# Nanobody design review: DenA endonuclease II

DenA endonuclease II is a DNA-cleaving enzyme best known from phage T4.

Target sequence: MESKVYRMSLDKCGRIDRSFIKCGELRNCVYCIEIDGVIVYVGKAKDMWKRLDTYRNSKYWREANPSNILKTARLEMAIKKRKRVNLIVTTHDEETYHDYEINMIRKINPEWNKQHYDKANKKPENTLQPIDEAV

Starting nanobody: QVQLVESGGGLVQPGGSLRLSCAASGFTFNIFYMTWVRQAPGKGPEWIATISDDGKTYYADSTKGRFTISRDNAKNTLYLQMTSLKPEDTALYYCARLLFFEVKSLSGHYRGPGTQVTVSS

The predicted pose of the binder on its target:
């Protein structure tokens, strides 16, 4: 199993540049965001090129995902402040990459995952859904 | 802030022994795999040995049986014990931090400046 490291930058429009890969090139990925040598986030992507679109455009989406908006803002600011921002990508089998992500999060305990991981562990009980919701 | 600093290199006669150290700081040492790589003048880098976060070891065939990798997580330090040294072991030796599932890597995203080992009569 091997990793690839890409220096993250902004394109001419001020969005995260993804021209270093093509759609379909990196699949079943586990990736790390590293800033000045510290791994701050671990995530997964079925397709890395498509996942980077979330970091390019999420601030324009009306259906807010606050975690993606916050990560995008943090990445853009780090790059603008000229910090060393790296994307470290590993590719896996379709059956295994989710488990690798979980194991990496648990071992590294990255700062940006702490908020996201804790919220993601709560199941959606007692939602305000209509009467058609089970239990 | 991430730093890896090697020490313990020097001049040694063929058949001699040397112990290298790599002091780590600025990251959580005990969750990463650590590796030793060497580079002789005019040659590409050569993987030597890797140790997992829980102490499992892996060695290149060229050094298997002669070199021993170890770590002390309490001291944030990686070691390479070298014995039966040969002139072809002459190189710059450096340590590198790996992701926890990597075993063989020549390029880890952080490495030290290295320590020179010279094996000569």

The modelled site on the target spanned a strand surface (V5, E34, I39, N86, I88), a helix face (Y100 to I108) and loops around S3, G37 and E133. Numbering is sequential along each chain and follows no antibody scheme. Every structure and binding outcome here was computed rather than measured. The starting nanobody served as the first lead.

## 1. L98T

Binder L98, in CDR3, had no consistent target contact. For the L98T variant, predicted affinity fell relative to the current lead. No reliable pose emerged, so contacts could not explain the loss; leucine may have supported the loop's shape.

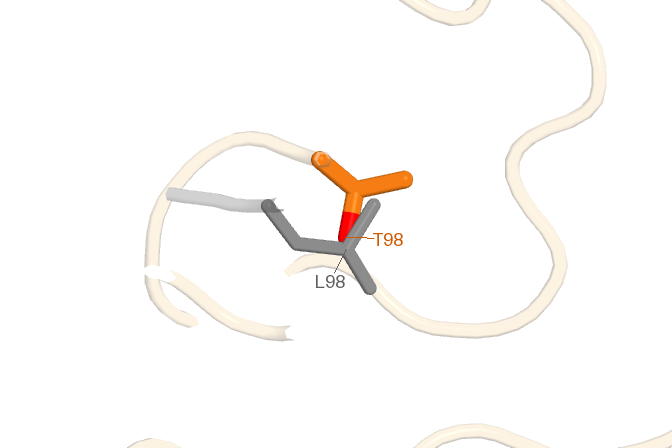
L98T, with the old side chain gray and the new one orange; target residues, blue elsewhere, are too distant to appear. These views use one predicted model apiece and draw its polar contacts as dashes; the discussion ignores those that don't recur across predictions.

## 2. D53K

Binder D53, in CDR2, formed a salt bridge with target K107. All told, the D53K variant was predicted to bind far more weakly. It could not be placed with confidence, but reversing the charge probably turned attraction to K107 into repulsion.

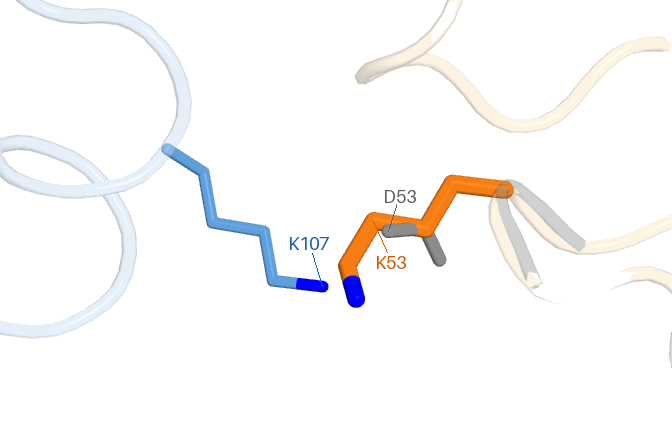
D53K laid onto the earlier design's pose, beside target K107.

## 3. L99T/F101W

In CDR3, L99 lay against target I88 and M104, and F101 also met M104. L99T/F101W weakened predicted binding. The pose was uncertain. Threonine may have covered the nonpolar patch poorly, or tryptophan may have crowded it; neither was tested alone.

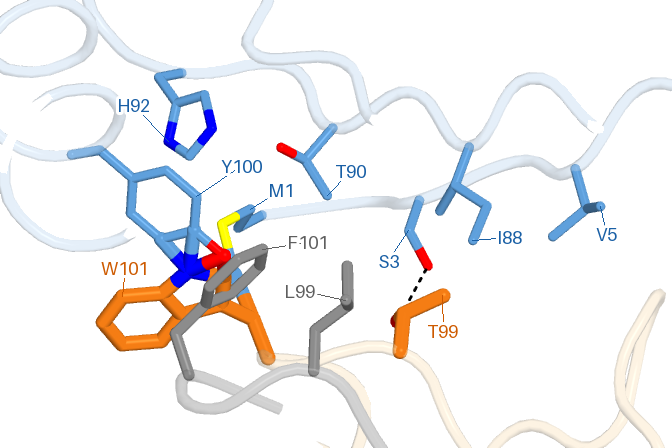
L99T/F101W with nearby target residues, including V5, I88 and Y100.

## 4. F32I

Binder F32, in CDR1, rested against target I39. The call for F32I was that predicted binding was sharply down. No dependable pose resulted. Isoleucine is also hydrophobic, so the ring's shape or reach probably mattered.

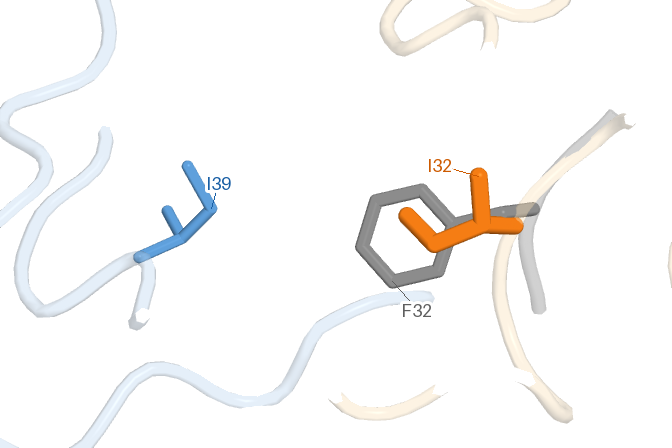
F32I beside target I39.

## 5. F32S

This mutation put a small polar side chain in place of the same ring against target I39. For F32S, computed affinity fell steeply. The binder's placement was unresolved, though the result again suggested a need for the ring's broad packing surface.

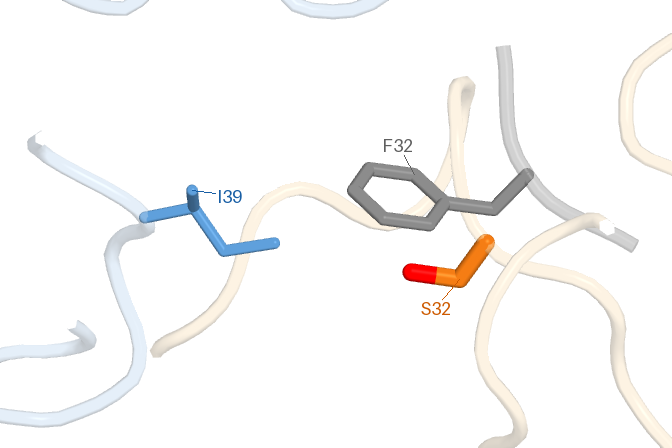
F32S beside target I39.

## 6. Y110T

Binder Y110, in CDR3, contacted target E34 and G37 and hydrogen-bonded to the G37 backbone. Overall, the Y110T variant was expected to bind more weakly. Its contacts could not be assigned, but threonine was probably too short to replace tyrosine's ring and distant hydroxyl.

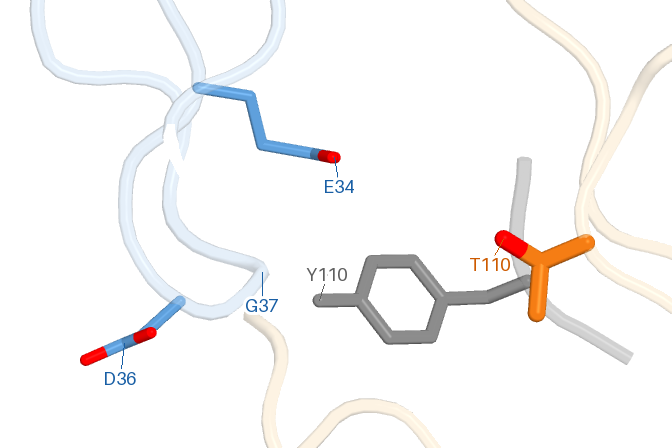
Y110T near target E34, D36 and G37.

## 7. R97T

Binder R97, in CDR3, made a salt bridge with target E34 and a hydrogen bond to the G37 backbone. R97T weakened modelled binding. No trustworthy pose remained; a short, neutral side chain presumably sacrificed both interactions.

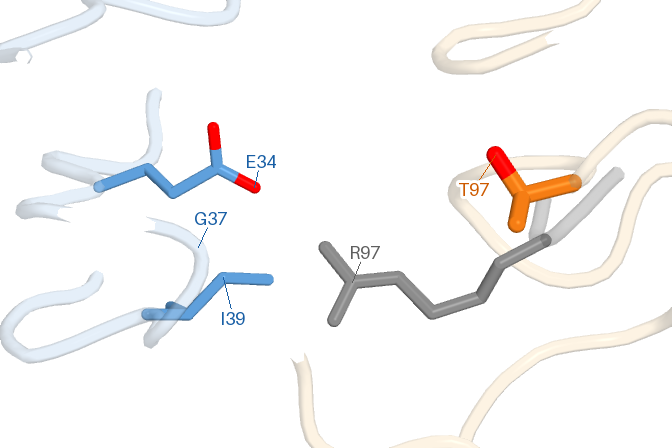
R97T near target E34, G37 and I39.

## 8. F101R/H109Y

In CDR3, F101 touched target M104, while H109 sat against target V5 and I88. For F101R/H109Y, the prediction was that binding went down. The complex was poorly defined. A charge beside methionine or a larger ring on the strands could each have been responsible.

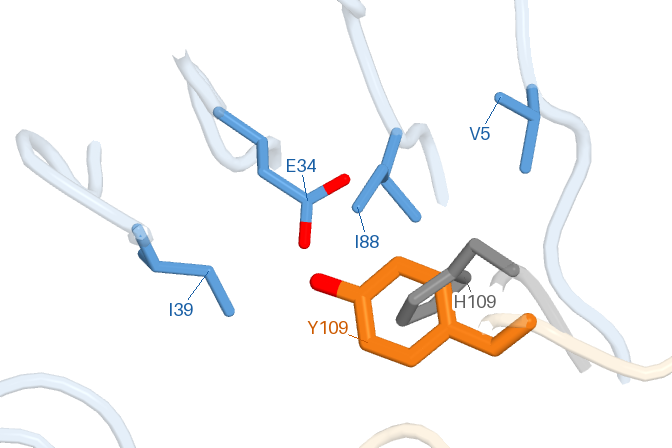
H109Y laid onto the earlier design's pose, near target V5, E34, I39 and I88.

## 9. F32R

Arginine replaced the CDR1 ring that contacted target I39. For F32R, predicted affinity dropped far below that of the current lead. No clear pose emerged. With branched, small and charged replacements all faring badly, aromatic packing seemed the likeliest requirement.

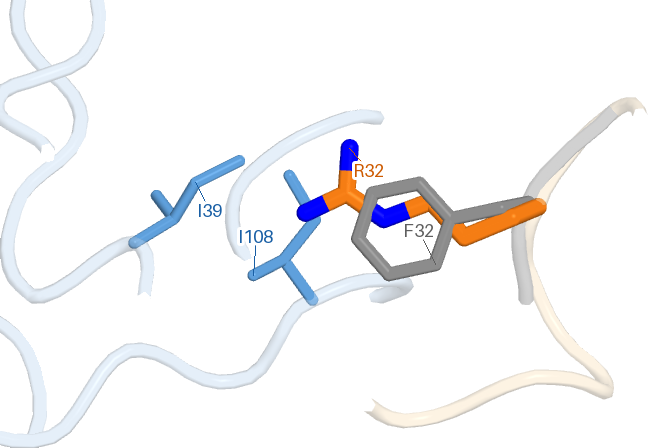
F32R laid onto the earlier design's pose, near target I39 and I108.

## 10. G26E/H109Y

Binder G26, in CDR1, had no persistent contact, whereas H109 met target V5 and I88. Altogether, G26E/H109Y was modelled to bind more weakly. Its pose was unreliable. H109Y had now appeared in two weaker designs, but never alone, and losing glycine's backbone freedom could also have hurt.

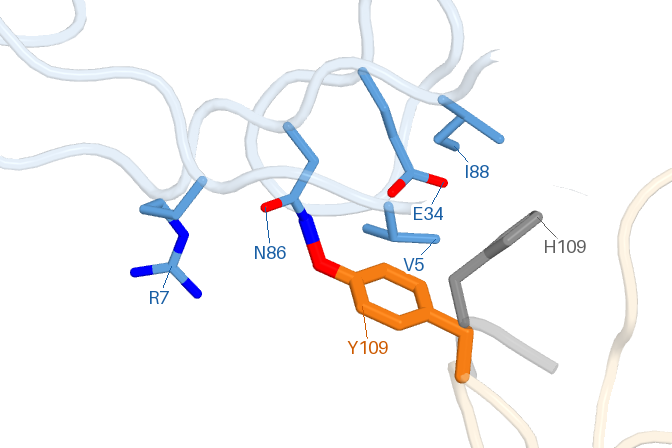
H109Y near target V5, R7, E34, N86 and I88.

## 11. I31L

Binder I31, in CDR1, leaned on K107 and I108 of the target helix. I31L strengthened predicted binding, and this design became the current lead. L31 only grazed K107, so its contacts did not explain the gain. Moving the side-chain branch away from the backbone may have eased the loop's fit.

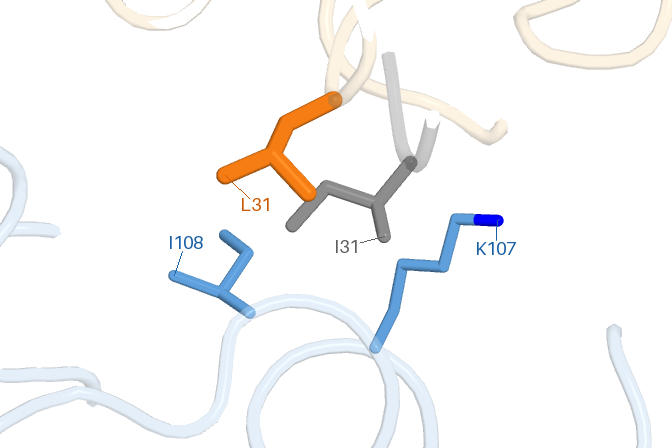
I31L beside target K107 and I108.

## 12. D53Y/F100W

In the I31L lead, D53 paired with target K107, and CDR3 residue F100 covered target N103, M104 and K107. The call for D53Y/F100W was a large drop in predicted binding. Y53 lay against K107 without the salt bridge, while W100 contacted M104 and I108. Either the lost charge pair or the altered helix packing could have been costly.

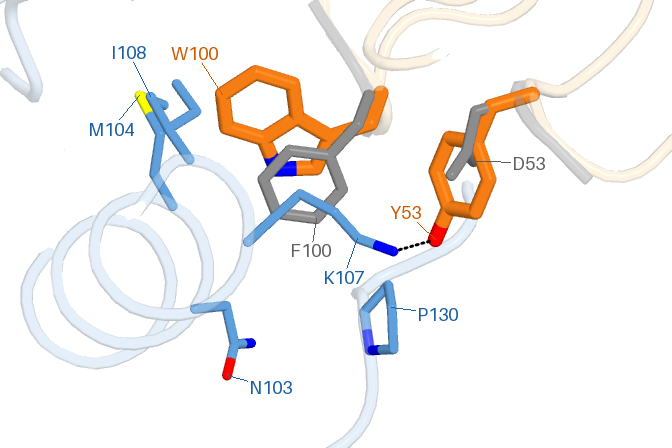
D53Y/F100W near target N103, M104, K107, I108 and P130.

## 13. Y33D/E102D

Binder Y33, in CDR1, made no stable contact; E102, in CDR3, touched target E2 and hydrogen-bonded to the side chain and backbone of S3. For Y33D/E102D, expected affinity fell sharply. No convincing pose was found. The shorter D102 may have missed S3, or removing Y33 may have destabilized the binder's loops.

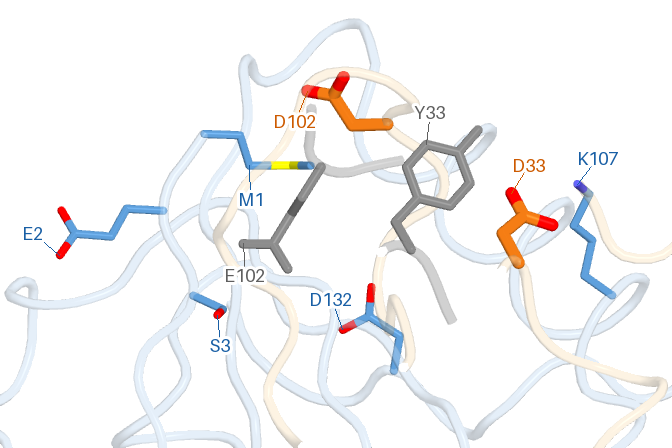
Y33D/E102D near target M1, E2, S3, K107 and D132.

## 14. L31Q/L106T

Binder L31 only brushed target K107, and the backbone of L106, in CDR3, hydrogen-bonded to target E2. All told, L31Q/L106T was predicted to bind more strongly, and it became the current lead.

The pose shifted. Q31 lay against target I39 and hydrogen-bonded to its backbone, while T106 had no lasting contact. Binder G26 gained a backbone hydrogen bond to target R84, and T28 bonded to the target G37 backbone. Binder F100 left target N103 and M104, and Y110 lost a hydrogen bond to target E34. The new CDR1 bonds plausibly outweighed these losses, although neither mutation was isolated.

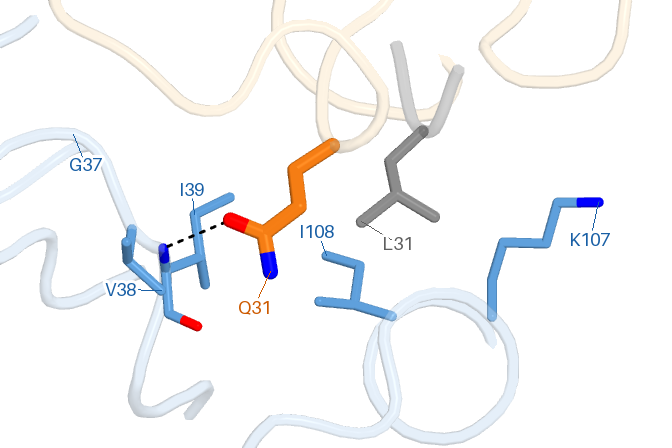
L31Q near target G37, V38, I39, K107 and I108.

## 15. F27L

Binder F27, in CDR1, rested on target G37. F27L greatly weakened predicted binding, so the current lead was kept. L27 scarcely reached G37, and binder G26, T28 and Q31 lost hydrogen bonds to the target. New contacts from binder F101, S105 and Y110 to target M1, E2 and E34, respectively, did not compensate. The flat ring probably suited glycine's exposed backbone and held CDR1 in position.

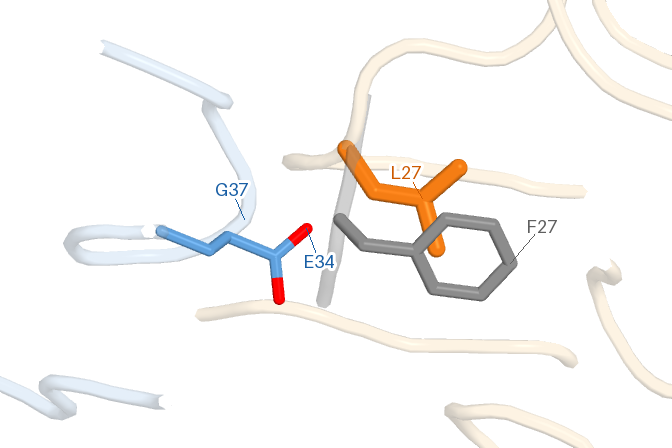
F27L beside target E34 and G37.

## The final design

Design 14 was the best overall. It differed from the start by I31Q/L106T and ranked far above it in predicted binding, with moderate confidence in the modelled interface.

Final sequence: QVQLVESGGGLVQPGGSLRLSCAASGFTFNQFYMTWVRQAPGKGPEWIATISDDGKTYYADSTKGRFTISRDNAKNTLYLQMTSLKPEDTALYYCARLLFFEVKSTSGHYRGPGTQVTVSS

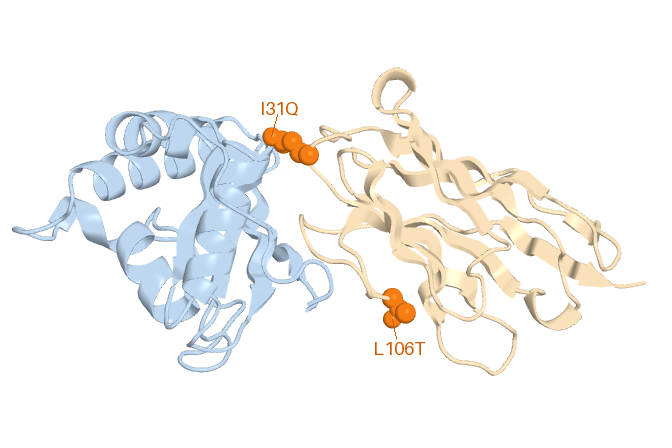
The final complex, with the target pale blue, the binder pale orange and side chains that differ from the start as orange spheres.

## What the target wants from a binder

The predictions favored a CDR1 that combined aromatic packing with hydrogen bonds to the target backbone. Binder F27 and F32 covered target G37 and I39, and every replacement of either ring was very costly. Binder T28 and Q31 supplied hydrogen bonds to the same stretch, though Q31 was assessed only alongside T106.

In CDR3, the favored design placed hydrophobic L99 against target I88 and M104, with F100 and F101 on the helix. Binder E102 bonded to target S3, H109 covered target V5 and I88, and Y110 bonded to target N86. Single mutations supported keeping Y110 and the noncontacting L98; evidence for binder positions 99 to 102 and 109 came only from paired changes.

The predictions also favored complementary charges: binder R97 opposite target E34, K56 opposite target E133, and an acidic CDR2 residue opposite target K107 (D53 initially, D54 in the final pose). They argued against a positive charge at binder position 53, removing the rings at 27 or 32, and substituting threonine for R97, L98 or Y110.